Designing a minibinder for a NAC domain-containing protein

The target is a NAC domain-containing protein from Pentapetalae.

Target sequence: MAPENMSISVNGQSQVPPGFRFHPTEEELLQYYLKKKVSNQSIDLDVIRDVDLNKLEPWDIQEKCKIGTTPQNDWYFFSHKDKKYPTGTRTNRATAAGFWKATGRDKVISSNCRRIGMRKTLVFYKGRAPHGQKSDWIMHEYRLDDNNTSNCICCAEVSTNFE

Starting binder sequence: QPEEIVTLSRKEARESLDWFRKKIRLYKRKVDSNSADGLEFRDFYERKLRRNSALFLKVLFKAYEVGFISEEEFLRRYNDFLSILQ

Structure prediction before any mutation:
């Protein structure tokens, strides 16, 4: 007699069929997904949406970037760097409800002892800059070292109580 | 590294097998290709081919073990998988 459900154990690698999570590595984000996007090449897994960070609130990104029915803790999307300040002196990305503000120093992402890009971390504040109320939303913005394009790939998440 | 438990119904198991099979075919074509795309992203395609193949086999063997699929369906899917990798 067959059970109603079966279970398998997998190493926490991202996949997209029912019951599986999409969780690409930082190398995959930069070296495959973002490289393909900036080169306007076809991507074999069409699950990463384009998001205009000035038009969507973090809670809207959650719904728009939902993959399948499996609960998600993070949401992936393509977007553009704020081109208003190409020198990188300001990174404020306003929405109707608030703004994303950069926090900490950008981090270099490397693979095989070679630098492949950068990661910027931002926190969403409700209200108008600079006096917004800090929310639990965090976004990591990944970019290639090639400054000829404004494209980036982002991962949004809700912060947890874990230290 | 903690392992993740994936729980599948009979229908979801078959859907996953079909999905992984499609990806295995795609990535095998990419790995075998001498196109600019296949060569530029070869390491990515090779890793994905191995990962999807491993997951396909894991689901296939478990589905057979628990009785979700018959021996006939198991052998059909397994032989098809081997033929794709040829």
């Amino acid at each position: 007699m067959a059970p109603e459900n079966m279970s398998i154990s997998v190493n926490g690698q991202s996949q997209v069929p029912p019951g599986f999570r999409f969780h690409p590595t930082e190398e995959e984000l930069l070296q495959y997904y973002l490289k393909k996007k900036v080169s306007n090449q076809s991507i074999d897994l069409d699950v990463i949406r384009d998001v205009d960070l000035n038009k969507l609130e973090p809670w809207d990104i959650q719904e728009k970037c939902k993959i399948g029915t499996t609960p998600q803790n993070d949401w992936y999307f393509f977007s553009h760097k704020d081109k208003k300040y190409p020198t990188g002196t300001r990174t404020n990305r306003a929405t109707a409800a608030g703004f994303w503000k950069a926090t900490g120093r950008d981090k270099v992402i490397s693979s095989n002892c070679r630098r492949i890009g950068m990661r910027k971390t931002l926190v969403f504040y409700k209200g108008r800059a600079p006096h917004g109320q800090k929310s639990d939303w965090i976004m990591h913005e990944y970019r290639l070292d090639d400054n000829n394009t404004s494209n980036c790939i982002c991962c949004a998440e809700v912060s947890t109580n874990f230290e | 590294q903690p392992e993740e438990i994936v729980t599948l119904s009979r229908k979801e198991a078959r859907e996953s097998l079909d999905w992984f099979r499609k990806k295995i075919r795609l990535y095998k074509r990419k790995v075998d290709s001498n196109s600019a795309d296949g060569l530029e992203f070869r390491d990515f395609y090779e890793r994905k081919l191995r990962r999807n193949s491993a997951l396909f086999l894991k689901v296939l063997f478990k589905a057979y073990e628990v009785g979700f699929i018959s021996e006939e369906e198991f052998l059909r899917r397994y032989n098809d998988f081997l033929s794709i990798l040829q």

Every structure and binding outcome here comes from computation, not from experimental measurement.

Mutant 1. After E40K, the binder is predicted to hold the target about as tightly as the starting design, which remains the current lead. In the binder's second helix, E40 only grazes target Q41, and lysine only grazes Q41 and S39. Such a peripheral position appears to tolerate either charge.

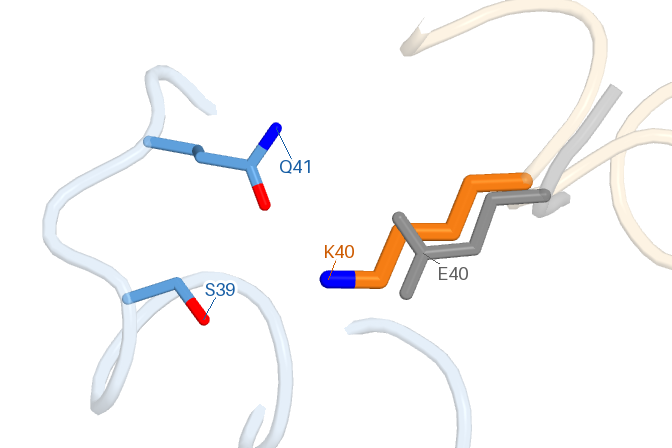
E40K near target S39 and Q41, with the old side chain gray, the new one orange and target residues blue. Throughout, dashed lines are the polar contacts of just the one model drawn; the description keeps to bonds found in a majority of the models.

Mutant 2. The Y45L variant, modelled with the target, seems a far weaker binder. Y45, in the second helix, rests against target Y32 and hydrogen bonds to K36. Leucine has neither the ring nor the hydroxyl, which may explain why the mutant cannot be placed reliably on the target.

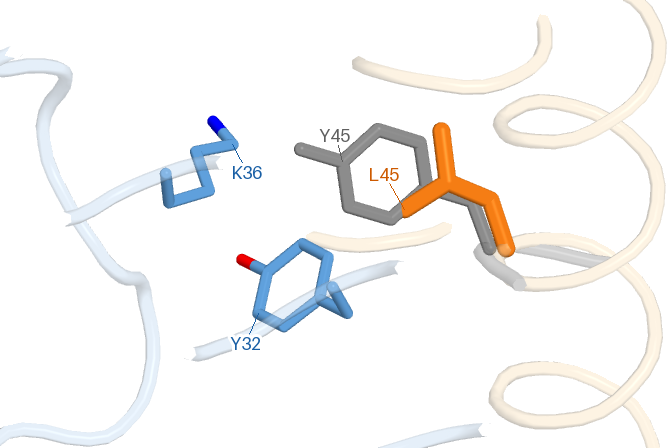
Y45L, overlaid on the earlier design's pose, with target Y32 and K36.

Mutant 3. With L8I, predicted affinity holds. L8 sits in the binder's strand, pairs backbones with target M6 and packs against M6 and F20. Isoleucine loses F20 but keeps the backbone hydrogen bond and the M6 packing, which apparently suffice. Like other ties, the swap is not kept.

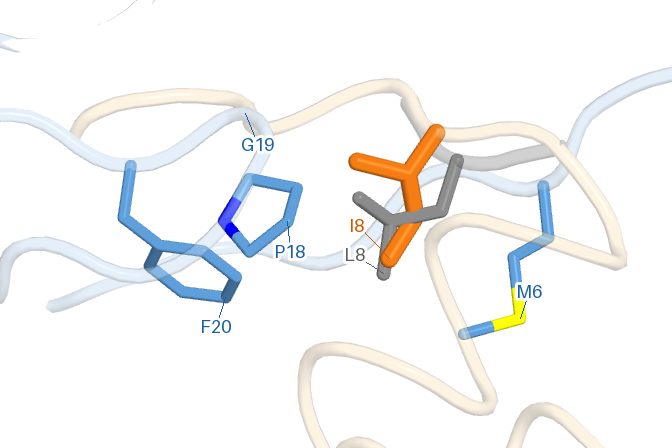
L8I with target M6, P18, G19 and F20.

Mutant 4. By the model's reckoning, D37Y is a far weaker binder than the current lead. D37, in the second helix, forms a salt bridge with target K36. Tyrosine replaces that small, charged partner with a bulky, neutral ring, and the model finds no dependable binding position.

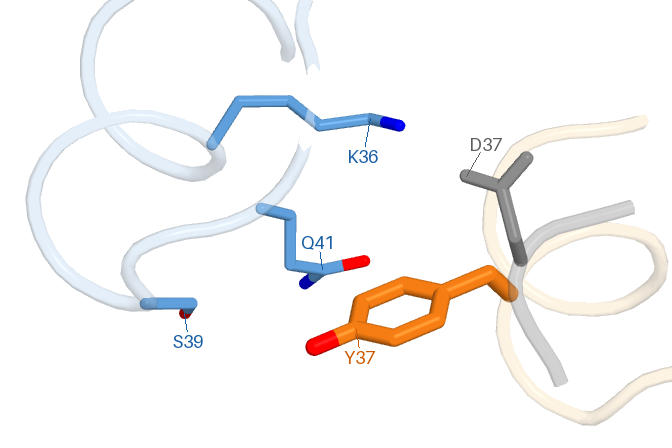
D37Y, overlaid on the earlier design's pose, with target K36, S39 and Q41.

Mutant 5. Against the current lead, W19Y likely ties in predicted binding. In the first helix, tryptophan and tyrosine both lie against V16 and P17 in a target loop. Either aromatic ring seems able to cover this nonpolar patch.

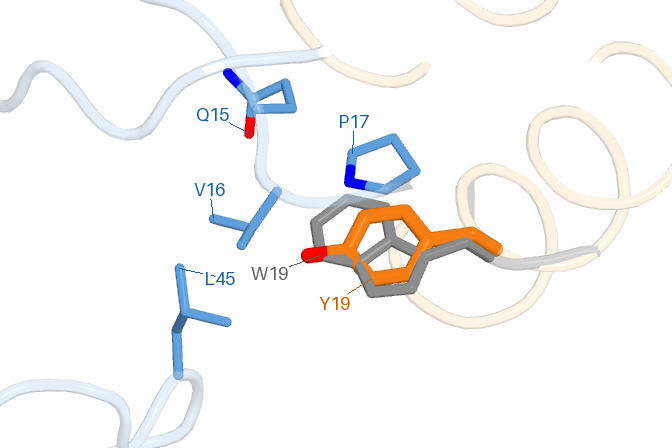
W19Y with target Q15, V16, P17 and L45.

Mutant 6. Relative to the current lead, E15K gives an equivalent predicted binder. E15, in the first helix, just brushes target P18, whereas lysine packs against it. Neither that contact nor a new salt bridge from binder R47 to target E27 brings a clear benefit.

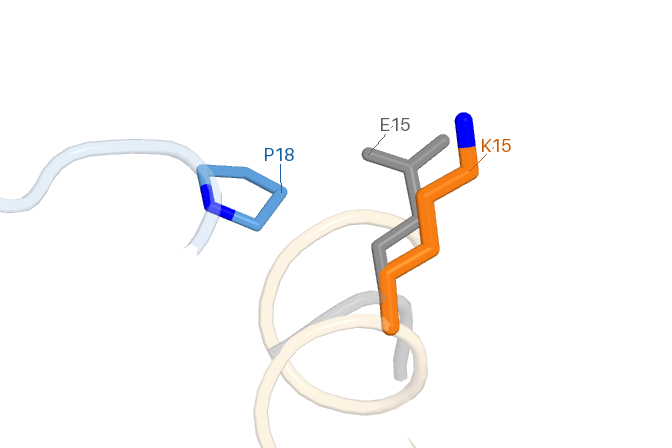
E15K beside target P18.

Mutant 7. After F44K, the binder is expected to grip far more loosely than the current lead. F44, in the second helix, packs against target E28 and Y32, while the lysine mutant has no trustworthy placement. A possible charge pair with E28 is apparently no substitute for the ring.

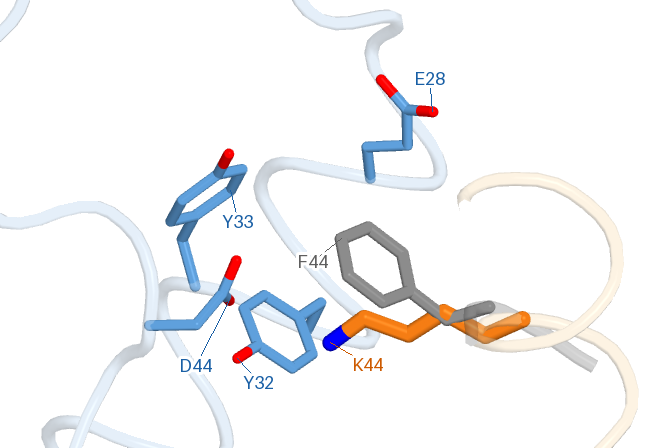
F44K, overlaid on the earlier design's pose, with target E28, Y32, Y33 and D44.

Mutant 8. Modelled in complex, K48Q seems a stronger binder, and it becomes the current lead. K48, in the second helix, forms a salt bridge with target E28; glutamine only skims S14, Q15 and E28. The bridge from binder K23 to target D44 also disappears. These contacts do not explain the gain.

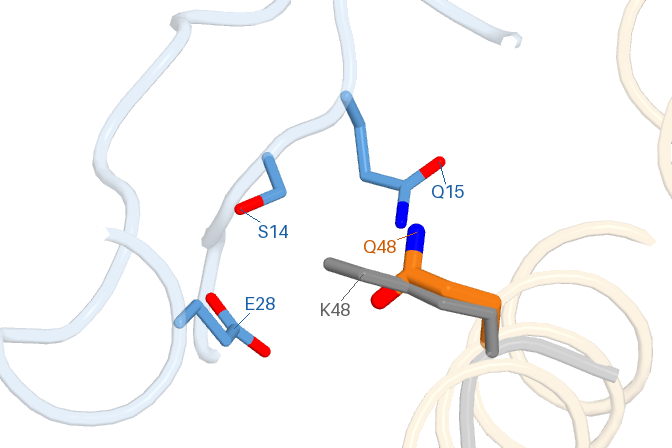
K48Q with target S14, Q15 and E28.

Mutant 9. As a result of F44T, predicted affinity falls sharply. Threonine still touches target Y32 but loses the packing on E28, and a new hydrogen bond from binder Q48 to E28 does not compensate. Together with F44K, this suggests that the site needs a large, nonpolar surface.

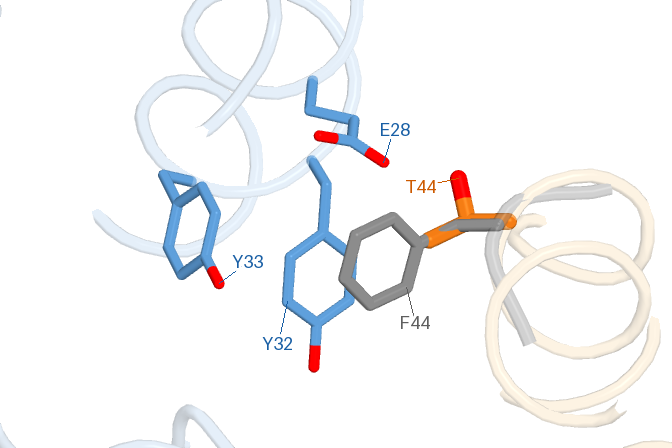
F44T with target E28, Y32 and Y33.

Mutant 10. The model rates L26I about as good a binder as the current lead. L26, in the first helix, leans on target D44, which isoleucine hardly reaches. Contact between a hydrocarbon side chain and this charged residue probably contributes little.

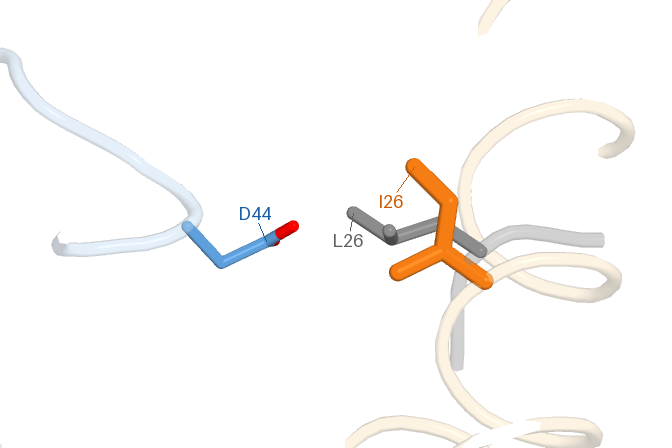
L26I beside target D44.

Mutant 11. Against the current lead, Q48R likely loses in predicted binding. Where glutamine makes only light contact, arginine hydrogen bonds to target Q15 and restores the E28 salt bridge; binder K23 also regains its bridge to target D44. Yet glutamine beats both lysine and arginine. Perhaps a positive charge here sheds more favorable contact with water than its bridge repays.

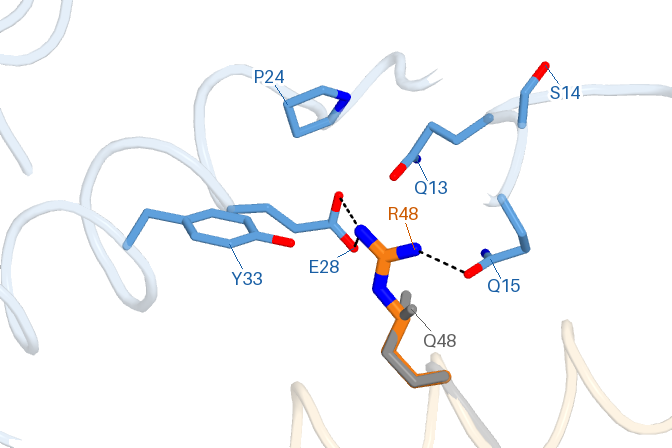
Q48R with target Q13, S14, Q15, P24, E28 and Y33.

Mutant 12. Relative to the current lead, D37H makes a far poorer predicted binder. Histidine gives up the salt bridge to target K36 and instead packs against and hydrogen bonds to Q41. Both replacements of D37 remove a negative charge and both fare badly, so pairing with K36 probably matters.

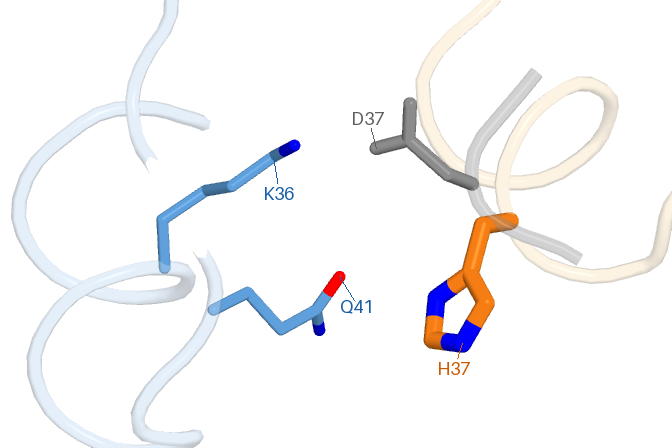
D37H with target K36 and Q41.

Mutant 13. After E4S, the modelled grip is about as tight as the current lead's. Binder E4, in the strand, has a backbone hydrogen bond to target V10 and a salt bridge to R21. Serine keeps only the backbone bond, so the bridge looks dispensable.

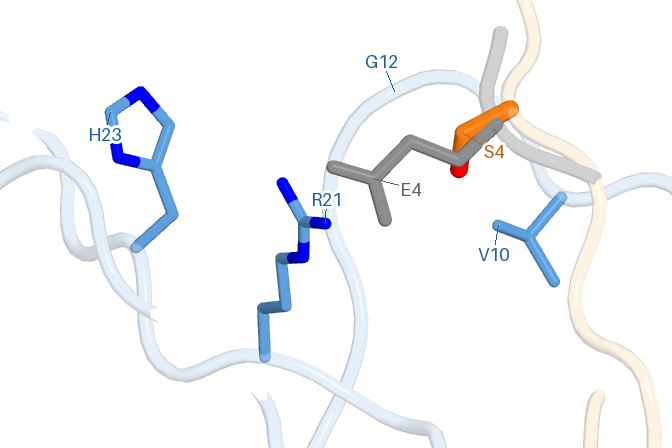
E4S with target V10, G12, R21 and H23.

Mutant 14. In the modelled complex, E4H seems no different as a binder. Histidine also gives up the salt bridge, packing against target V10 and R21 instead. All the side chains tried here preserve the backbone bond to V10, suggesting that strand pairing is this position's main job.

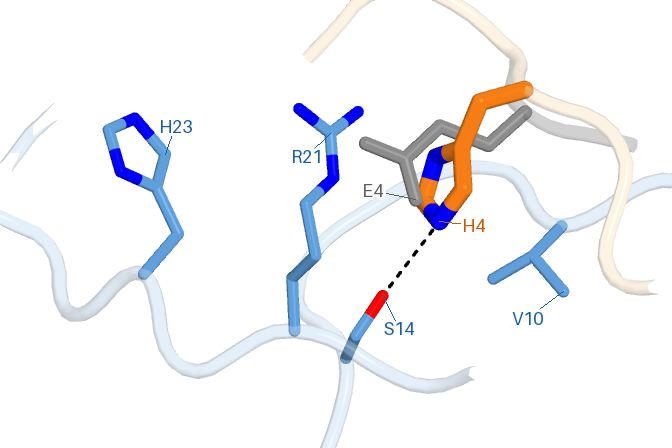
E4H with target V10, S14, R21 and H23.

Mutant 15. With S9H, computed affinity decreases. Binder S9, in the loop after the strand, makes a backbone hydrogen bond to target N5. Histidine loses it and only brushes target E4 and N5. The larger side chain may disturb how this loop meets the target.

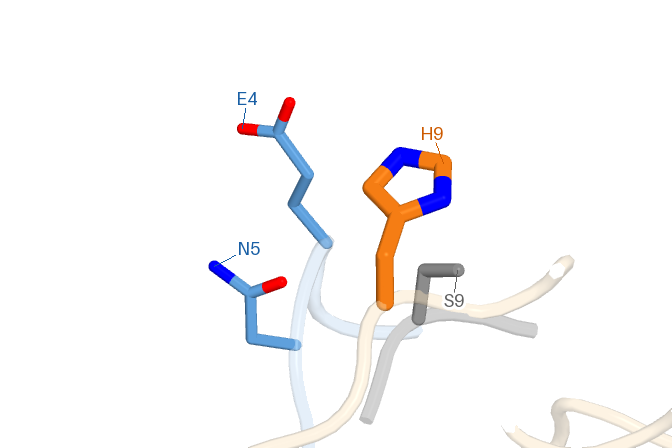
S9H with target E4 and N5.

Mutant 16. By the model's reckoning, K23Y is a stronger binder, and it joins K48Q in the current lead. Before the swap, K23 in the first helix makes only glancing contact with target D44 and L45. Tyrosine packs against L45, and covering that hydrophobic side chain plausibly explains the gain, even as binder K30 nears the like-charged target K36.

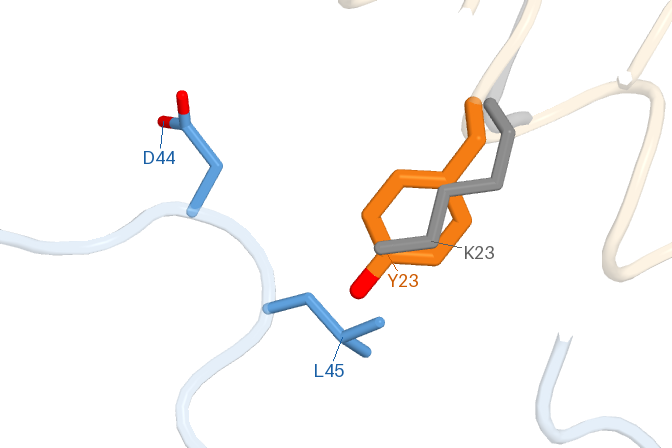
K23Y with target D44 and L45.

Mutant 17. Against the current lead, F41N likely loses in predicted binding. F41, in the second helix, packs against target Y32 and K36, but the smaller, polar asparagine retains only Y32. Binder Y45 also loses its hydrogen bond to target D44. A ring probably supports this cluster better.

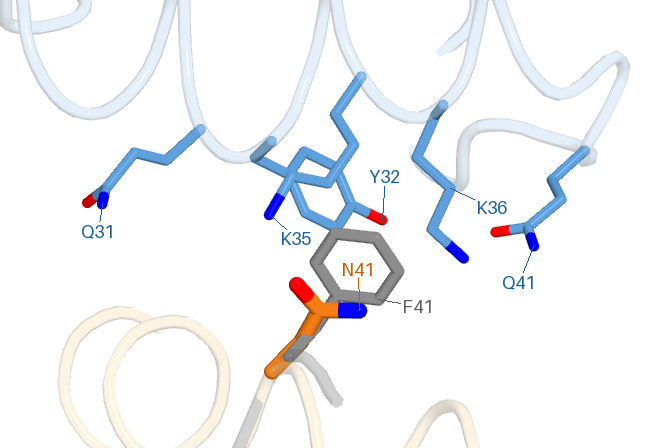
F41N with target Q31, Y32, K35, K36 and Q41.

Mutant 18. Relative to the current lead, F68I yields an equivalent predicted binder and is not kept. F68, in a loop, covers target P3, N5 and M6, while isoleucine touches only M6. Binder A13, A63 and V66 lose contact with M6, but binder R10 gains a backbone hydrogen bond with target E4. These shifts may offset each other.

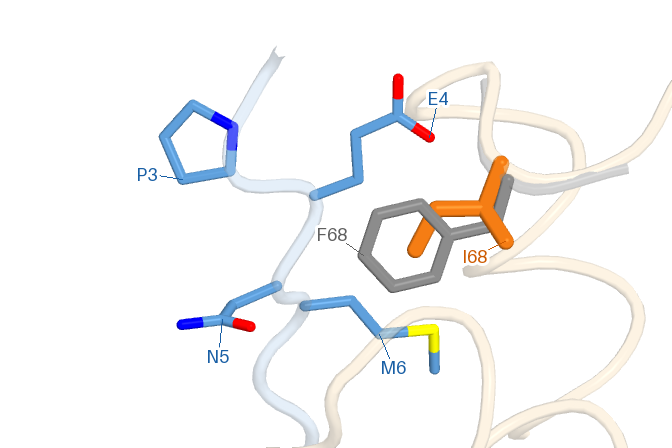
F68I with target P3, E4, N5 and M6.

The best design overall carries K23Y and K48Q. It is predicted to bind far better than the starting design, and its interface is modelled with confidence.

Final binder sequence: QPEEIVTLSRKEARESLDWFRKYIRLYKRKVDSNSADGLEFRDFYERQLRRNSALFLKVLFKAYEVGFISEEEFLRRYNDFLSILQ

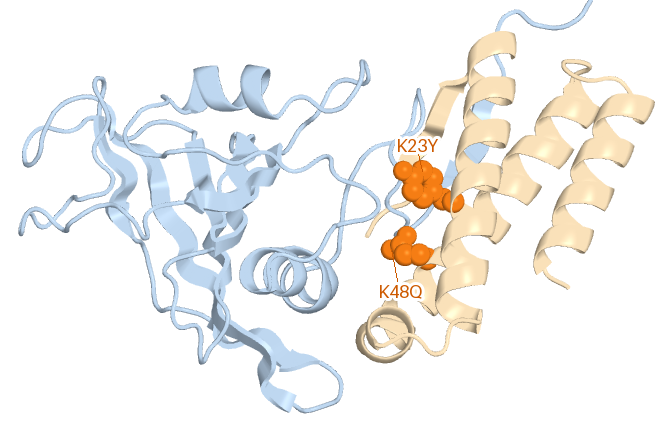
The whole final complex, with the target pale blue, the binder pale orange and the side chains changed from the start as orange spheres.

What does this target want? The predictions favor a binder strand whose positions 4, 6 and 8 pair backbones with target V10, I8 and M6, followed by serine rather than histidine at 9. Nonpolar binder residues, including L8, V59 and V66, surround target M6, while rings at binder 19 and 20 cover target P17 and its neighbors. Several of these contacts are untested by swaps.

The most sensitive positions tested lie in the binder's second helix, facing target E28, Y32 and K36. There the predictions favor aromatic F41, F44 and Y45 around Y32, with negatively charged D37 opposite K36. They also favor tyrosine at binder 23, against target L45, and neutral glutamine at 48. Binder positions 4, 8, 15, 19, 26, 40 and 68 tolerate the swaps tried. The changes to avoid, by these predictions, are removing rings from the Y32 cluster, neutralizing position 37, and placing a positive charge at 48 for the sake of a salt bridge.